Mutating an antibody Fv against an HPt domain-containing protein

The starting design is an antibody Fv, a paired heavy-chain and light-chain variable domain, set against a mostly helical face of an HPt domain-containing protein from Candidatus Marinimicrobia. Nothing here comes from an assay: the structures and all effects on binding are a model's predictions.

Target: MTEDYLNDPEFIIIRREYLDDLRAKAPENLASAQAGNFEPVRTFGHNLKGNGTSFGFQRISELGADIEKAAIEGAQDILLDRLPKLIEFLGEVTL

Starting design: VH: EVQLVESGGGLVQPGGSLRLSCAASEFDIGTVSMSWVRQAPGKGLEWVSVIKLLGITSYADSVKGRFTISRDNSKNTLYLQMNSLRAEDTGVYYCARGNGFYFRYWGQGTLVTVSS VL: DIQMTQSPSSLSASVGDRVTITCQASQDVSHYLNWYQQKPGKAPKLLIFDEIISQTGVPSRFSASGSGTDFTFTISSLQPEDIATYYCHQDYRGRSTFGQGTRLEIK

This is the structural model for those sequences.
Amino acid sequence: MTEDYLNDPEFIIIRREYLDDLRAKAPENLASAQAGNFEPVRTFGHNLKGNGTSFGFQRISELGADIEKAAIEGAQDILLDRLPKLIEFLGEVTL
Amino acid sequence: EVQLVESGGGLVQPGGSLRLSCAASEFDIGTVSMSWVRQAPGKGLEWVSVIKLLGITSYADSVKGRFTISRDNSKNTLYLQMNSLRAEDTGVYYCARGNGFYFRYWGQGTLVTVSS
Amino acid sequence: DIQMTQSPSSLSASVGDRVTITCQASQDVSHYLNWYQQKPGKAPKLLIFDEIISQTGVPSRFSASGSGTDFTFTISSLQPEDIATYYCHQDYRGRSTFGQGTRLEIK
Repeated sequence: MTEDYLNDPEFIIIRREYLDDLRAKAPENLASAQAGNFEPVRTFGHNLKGNGTSFGFQRISELGADIEKAAIEGAQDILLDRLPKLIEFLGEVTL
Repeated sequence: EVQLVESGGGLVQPGGSLRLSCAASEFDIGTVSMSWVRQAPGKGLEWVSVIKLLGITSYADSVKGRFTISRDNSKNTLYLQMNSLRAEDTGVYYCARGNGFYFRYWGQGTLVTVSS
Repeated sequence: DIQMTQSPSSLSASVGDRVTITCQASQDVSHYLNWYQQKPGKAPKLLIFDEIISQTGVPSRFSASGSGTDFTFTISSLQPEDIATYYCHQDYRGRSTFGQGTRLEIK
């Protein structure tokens, strides 16, 4: 497997759309976690875990795994650490 | 480029107070986590406090109850109010932009000396 | 709070030597560990190993590894410009702590 497919112009567009979707969803999931509503946060974490690396973002997959586990366990304090980490990471990445 | 400029350090008596400021440029201070990290002369780095994206704050045990982190988004400035200062609070205070993983951007530091 | 124990506290090595600095966390910090280089009179500088975050990463001679509690920073061939104090740092739950530092000197 080569890194060339991540830099393919058509895939870069898809990768940007992925990031933009997450930028819209991450604040919503932070609000859900603040309110104690962990079910949508669990689903969000599961999708991050499964998809991040495929789009070239291992950090997103790592955060996703933590978010999913914390949502399953009801560990609100971890969610309120990890979701801001995701939001700030998404603000740093440019394609 | 991102710039962070600290000010407000100086010489103060034990029990006194100081307020540190950190002026930020090239980014909106309200959209990121911001931290203070200090370093005593000849010693290592010590995290002091963070203000996170939604205003959640946290403090090192050594300063909790004495120090207050805040920010003014309209002035794009981070603050550290330091009360009941002790000799062990002496050091260079850095403003740092964090993302919860690491501190990528640092100011130059401002020196606080707590001495009789 | 999570304590970070860094070894060694100081190290003297020759140009071209392989240098290894270790960091041990008192609790599992997963992948939330970072390394900083600090030269005298300067602010710490984050060592970025992930090119997706920065267009300019660390020199190829720098590497970092580990997860959980045991972490390693390695310089494969020490250069004169690598003289600095190095710190590990964890931010597992938003309450950062740093190792005490490793002062690296050239023989």

Residues are numbered sequentially along each chain, not by an antibody convention. Heavy-chain Ser33 hydrogen-bonds to target Glu88, and in CDR-H2, Lys52 forms a salt bridge with target Asp81 while Leu53 and Leu54 rest on target Ile87 and Leu30. In CDR-H3, Phe101 lies against target Arg59, Leu63 and Lys85. Light-chain Tyr32 sits among target Leu63, Asp66, Arg82 and Lys85, and CDR-L3 runs along the target from Asp77 to Lys85. This design is the running best until a variant improves on it.

Round 1. With heavy-chain G100A, the predicted hold on the target is neither firmer nor looser than that of the running best. This CDR-H3 residue keeps its backbone hydrogen bond to target Lys85, adds one to Glu88 and now nestles against Lys85. Light-chain His31 gains a hydrogen bond to target Glu62, while light-chain Tyr32 stops packing against Asp66. The methyl group seems to fit without net benefit and is not kept.

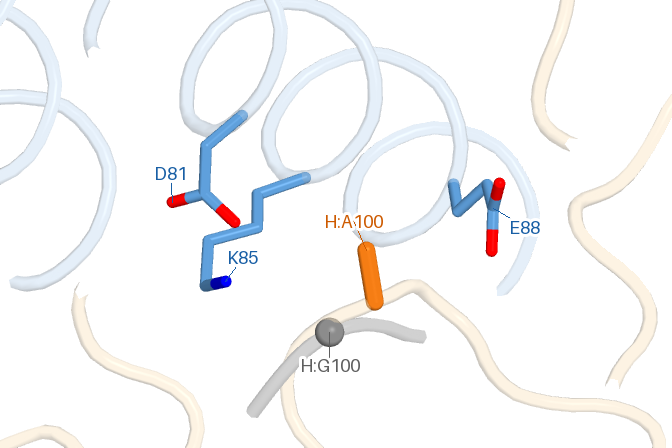
Heavy-chain G100A beside target Asp81, Lys85 and Glu88, with the old side chain in gray, the new one in orange and target residues in blue. Here and below, any dashes link polar atoms that lie close in one sampled model; a bond that most other predictions lack is treated as absent in the text.

Round 2. After heavy-chain V32L, modelled binding is on par with the running best. Valine in CDR-H1 only grazes target Glu88, whereas the longer leucine leans on it, and light-chain Tyr32 again loses its packing with target Asp66. Extra hydrocarbon beside a charged side chain may be worth little, and valine stays.

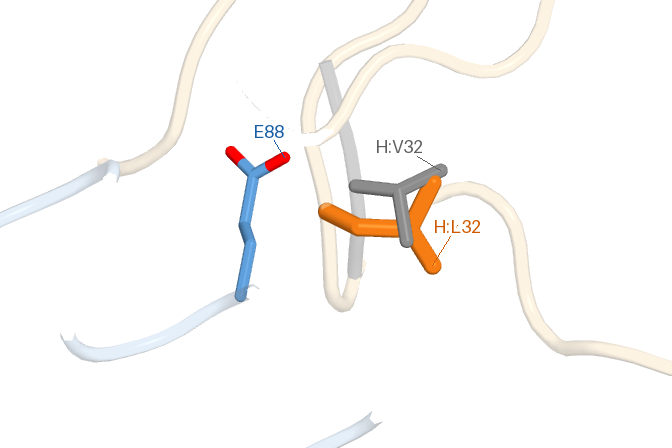
Heavy-chain V32L with target Glu88.

Round 3. Given heavy-chain N99L+R104K, the model expects essentially unaltered binding. In CDR-H3, Asn99 lies against target Glu88 and hydrogen-bonds to Glu92; leucine cannot make that bond and only skims Glu88. Position 104 hardly reaches Glu92 as either arginine or lysine. A new backbone hydrogen bond from heavy-chain Gly100 to target Glu88 may offset the losses. The pair is not adopted.

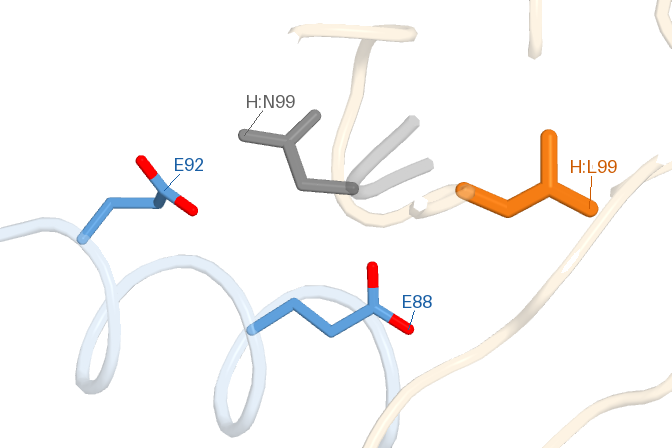
Heavy-chain N99L with target Glu88 and Glu92.

Round 4. With light-chain R93Y in place, the Fv is predicted to bind about the same. The CDR-L3 arginine's salt bridge to target Asp77 and packing against Ile78 give way to a glancing tyrosine contact with Asp81. Meanwhile heavy-chain Leu53 and Leu54 settle against target Pro84, perhaps compensating. The salt bridge appears dispensable, but arginine remains.

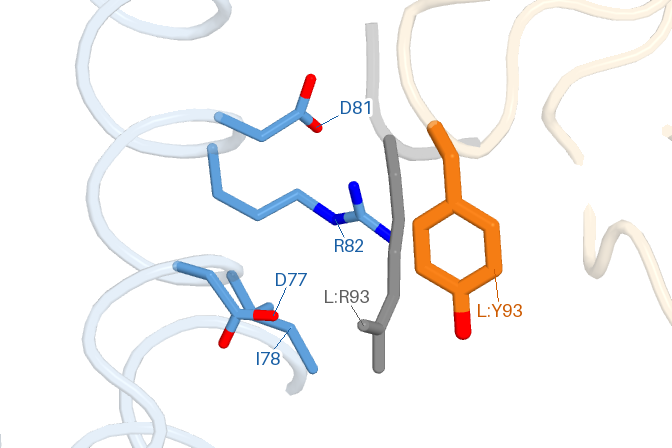
Light-chain R93Y with target Asp77, Ile78, Asp81 and Arg82.

Round 5. The light-chain G94A variant is computed to perform on par with the running best. This CDR-L3 position loses its backbone hydrogen bond to target Asp81, while heavy-chain Asn99 gains one to target Glu88. The exchange seems roughly even, and glycine is retained.

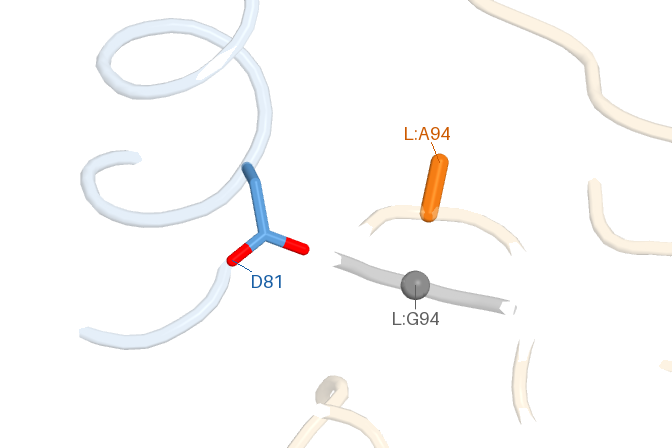
Light-chain G94A with target Asp81.

Round 6. Predicted affinity following light-chain Y32T turns out far lower. The CDR-L1 tyrosine packs among target Leu63, Asp66, Arg82 and Lys85 and hydrogen-bonds to Asp66 and Arg82. With threonine, the model cannot place the Fv reliably. Threonine keeps a hydroxyl but probably lacks the reach and broad ring needed to span these residues. The mutation is dropped.

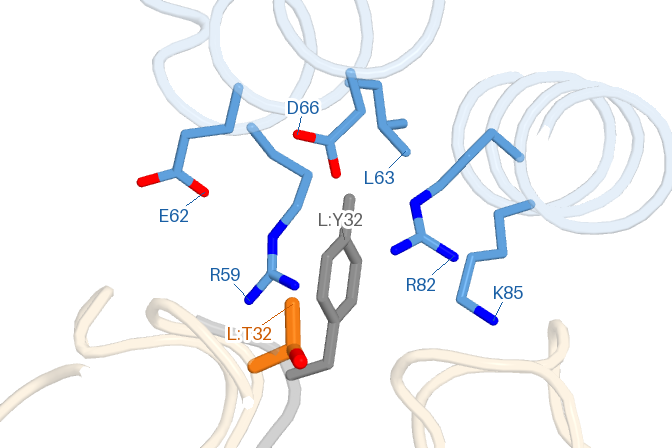
Light-chain Y32T, laid onto the earlier design's pose, with target Arg59, Glu62, Leu63, Asp66, Arg82 and Lys85.

Round 7. With heavy-chain G100Q + light-chain Y92E, the modelled hold is looser than that of the running best. The glutamine lies against target Lys85 but lacks glycine's backbone hydrogen bond to it. In CDR-L3, the glutamate forms a salt bridge with target Arg82, replacing tyrosine's packing and backbone bond. The new charge pair may not repay these losses, though neither mutation can be blamed alone. Both are discarded.

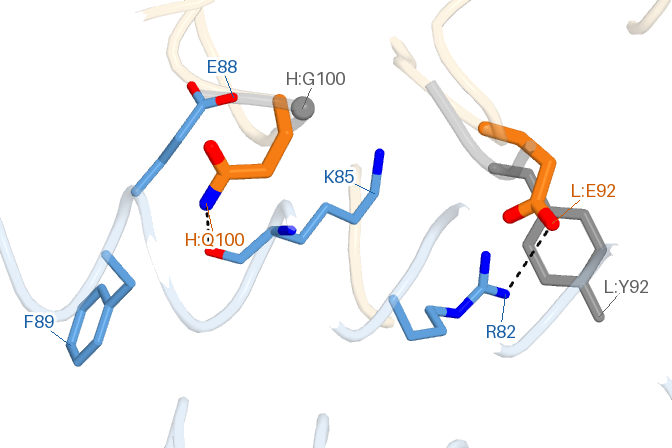
Light-chain Y92E and heavy-chain G100Q with target Arg82, Lys85, Glu88 and Phe89.

Round 8. After heavy-chain G100A + light-chain Y32K, predicted binding is far worse than that of the running best. No dependable pose emerges. Since G100A alone is neutral on this same design, the lysine is the likely cause: it removes the aromatic ring and could bring positive charge close to target Arg82 and Lys85. The starting design still stands.

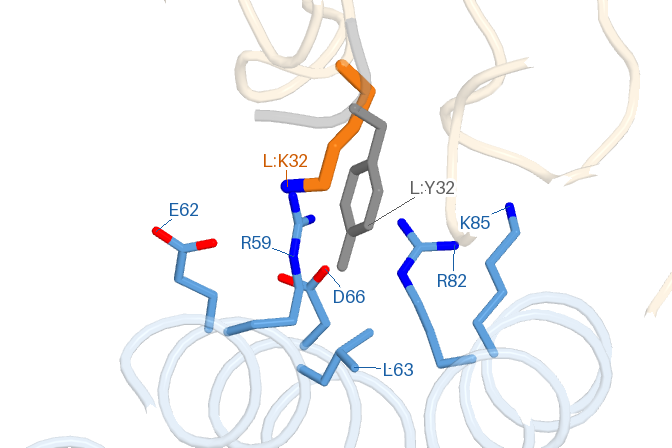
Light-chain Y32K with target Arg59, Glu62, Leu63, Asp66, Arg82 and Lys85.

Round 9. Given heavy-chain L53H, the model expects diminished binding. Leucine rests on target Ile87, whereas histidine leaves it and merely brushes Leu30. A hydrogen bond from heavy-chain Ser33 to target Glu88 also disappears, as does the packing of light-chain Tyr92 against target Arg82. The polar imidazole probably suits this hydrophobic patch poorly, and leucine stays.

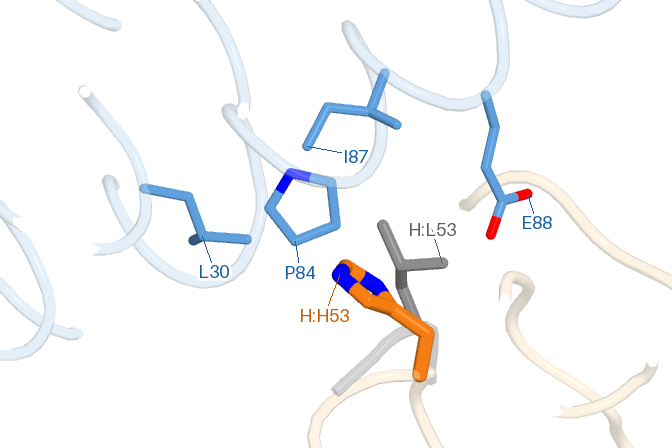
Heavy-chain L53H with target Leu30, Pro84, Ile87 and Glu88.

Round 10. With heavy-chain R97K in place, the Fv is predicted to bind better. At the base of CDR-H3, arginine scarcely meets target Glu92, and lysine makes no lasting target contact. Heavy-chain Lys52 gains packing against target Pro84, while light-chain Tyr32 loses it against Asp66. These shifts do not clearly explain the gain, which may reflect how the loop is supported. This variant becomes the running best.

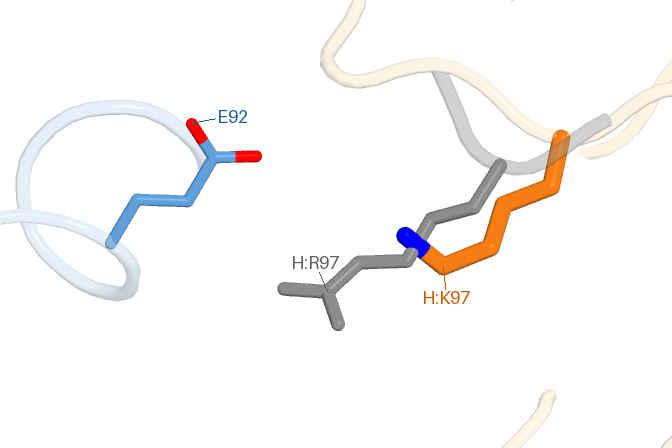
Heavy-chain R97K with target Glu92.

Round 11. The heavy-chain G98L variant is computed to perform better than the running best. Glycine only grazes target Glu88, and leucine does little more at Lys85 and Glu88. Further along CDR-H3, Phe101 exchanges packing against target Arg59 for Arg82, and Asn99 lets go of target Glu92. Replacing a flexible glycine may steady the loop in a more useful shape. G98L is carried forward with R97K.

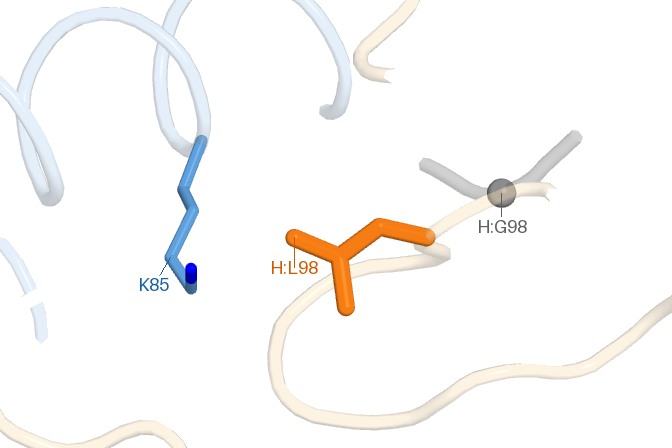
Heavy-chain G98L with target Lys85.

Round 12. Predicted affinity following heavy-chain G100A, now on the updated design, turns out far lower. Alanine presses against target Lys85 without the backbone hydrogen bond, and the Fv shifts on the target. Heavy-chain Lys97 and Asn99 engage target Glu92, but heavy-chain Ile56 leaves target Leu80 and light-chain Asp50 loses its salt bridge to target Arg59. The altered loop apparently accommodates the methyl less easily than in round 1. The running best is unchanged.

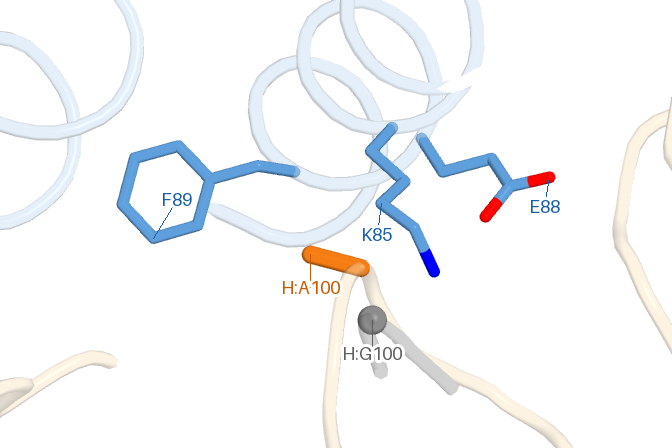
Heavy-chain G100A with target Lys85, Glu88 and Phe89.

Round 13. With heavy-chain G100A + light-chain S54L, the modelled hold is firmer than that of the running best. This time alanine preserves the backbone hydrogen bond to target Lys85, and light-chain Tyr92 gains packing against target Ile78. Position 54 in CDR-L2 makes no consistent target contact as serine or leucine. S54L is the only difference from round 12, so it seems to matter alongside alanine, but the contacts do not show how, and it is never tried alone. Both mutations are carried forward.

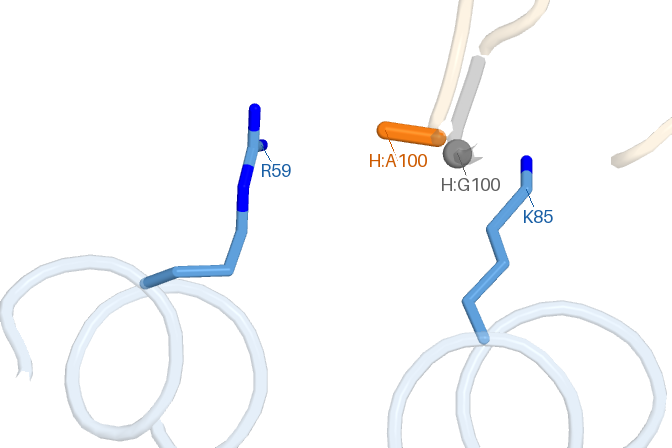
Heavy-chain G100A with target Arg59 and Lys85.

Round 14. After light-chain G94S, predicted binding is far worse than that of the running best. Glycine by now only skims target Asp81, whereas serine packs against it and hydrogen-bonds to it through both backbone and side chain. These added contacts do not explain the loss, and alanine's neutral result on the starting design argues against a strict need for glycine. The mutation is rejected.

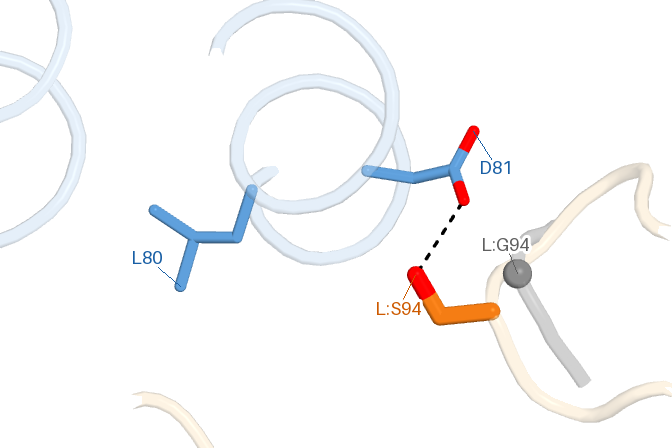
Light-chain G94S with target Leu80 and Asp81.

Round 15. Given light-chain Y32R+D91G, the model expects sharply diminished binding. In the running best, light-chain Tyr32 lies against target Glu62 and Asp66 and hydrogen-bonds to the latter. Light-chain Asp91 forms a salt bridge with target Lys85, despite sitting near the like-charged Asp81. The variant has no trustworthy pose. This fits the earlier replacements of the tyrosine, although losing the salt bridge may contribute too. Neither mutation is kept.

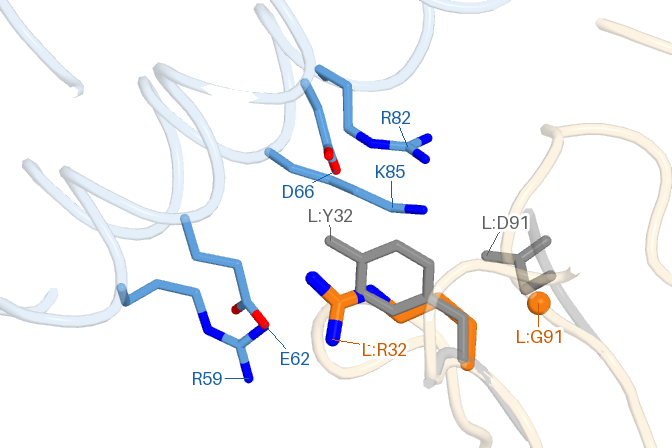
Light-chain Y32R+D91G, laid onto the earlier design's pose, with target Arg59, Glu62, Asp66, Arg82 and Lys85.

Round 16. With heavy-chain L53Y in place, the Fv is predicted to bind about the same. Leucine contacts target Ile87 and Glu88; tyrosine covers Leu30, Pro84 and Ile87, while heavy-chain Leu54 loses Leu30. The ring seems to take over its neighbor's role, offering hydrophobic surface that histidine may lack. Leucine is retained.

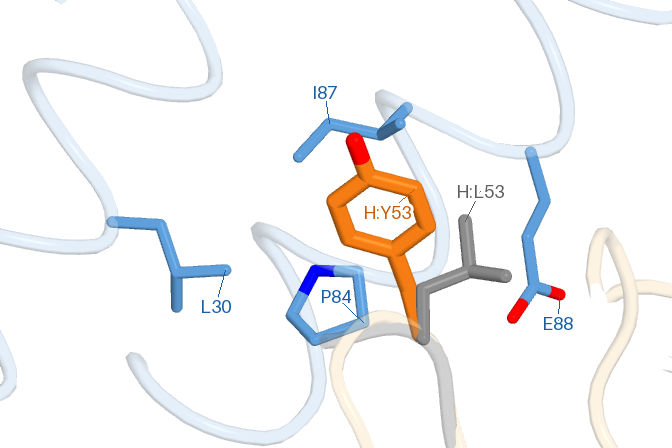
Heavy-chain L53Y with target Leu30, Pro84, Ile87 and Glu88.

The overall best comes from round 13 and carries heavy-chain R97K+G98L+G100A and light-chain S54L. It is predicted to bind far better than the starting design, with a confidently modelled interface.

Final design: VH: EVQLVESGGGLVQPGGSLRLSCAASEFDIGTVSMSWVRQAPGKGLEWVSVIKLLGITSYADSVKGRFTISRDNSKNTLYLQMNSLRAEDTGVYYCAKLNAFYFRYWGQGTLVTVSS VL: DIQMTQSPSSLSASVGDRVTITCQASQDVSHYLNWYQQKPGKAPKLLIFDEIILQTGVPSRFSASGSGTDFTFTISSLQPEDIATYYCHQDYRGRSTFGQGTRLEIK

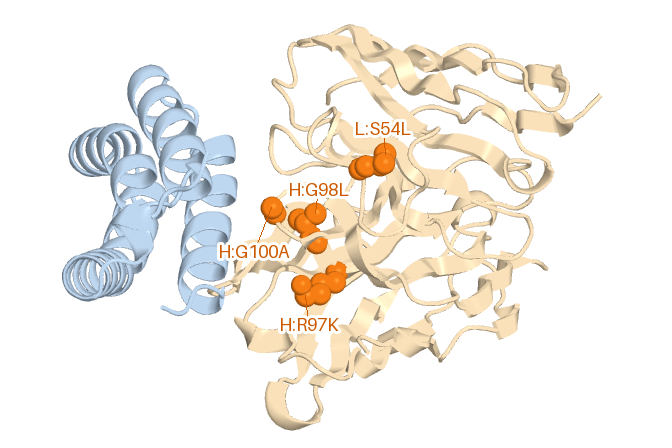
The whole final complex, with the target in pale blue, the Fv in pale orange and side chains that differ from the start as orange spheres.

Against this target, the predictions favor tyrosine at light-chain position 32, beside target Glu62 and Asp66, and leucine or tyrosine at heavy-chain position 53, against target Ile87. They favor a small residue at heavy-chain position 100 that keeps its backbone hydrogen bond to target Lys85, with alanine's value depending on the rest of the design. The preferred design also lays heavy-chain Phe101 across target Arg59, Leu63, Arg82 and Lys85, and sets heavy-chain Leu54 and Ile56 on target Leu30. Its salt bridges join heavy-chain Lys52 to target Asp81, and light-chain Asp50, Asp91 and Arg93 to target Arg59, Lys85 and Asp77 respectively, though the last appears replaceable.

The predicted gains come largely from positions with little direct contact: lysine and leucine at heavy-chain 97 and 98, and light-chain Leu54 paired with heavy-chain Ala100. The predictions disfavor short or positively charged replacements for light-chain Tyr32, histidine at heavy-chain 53, serine at light-chain 94, and heavy-chain Gln100 combined with light-chain Glu92. They favor preserving the aromatic and hydrophobic contacts while adjusting the loops behind them, rather than simply adding polar bonds.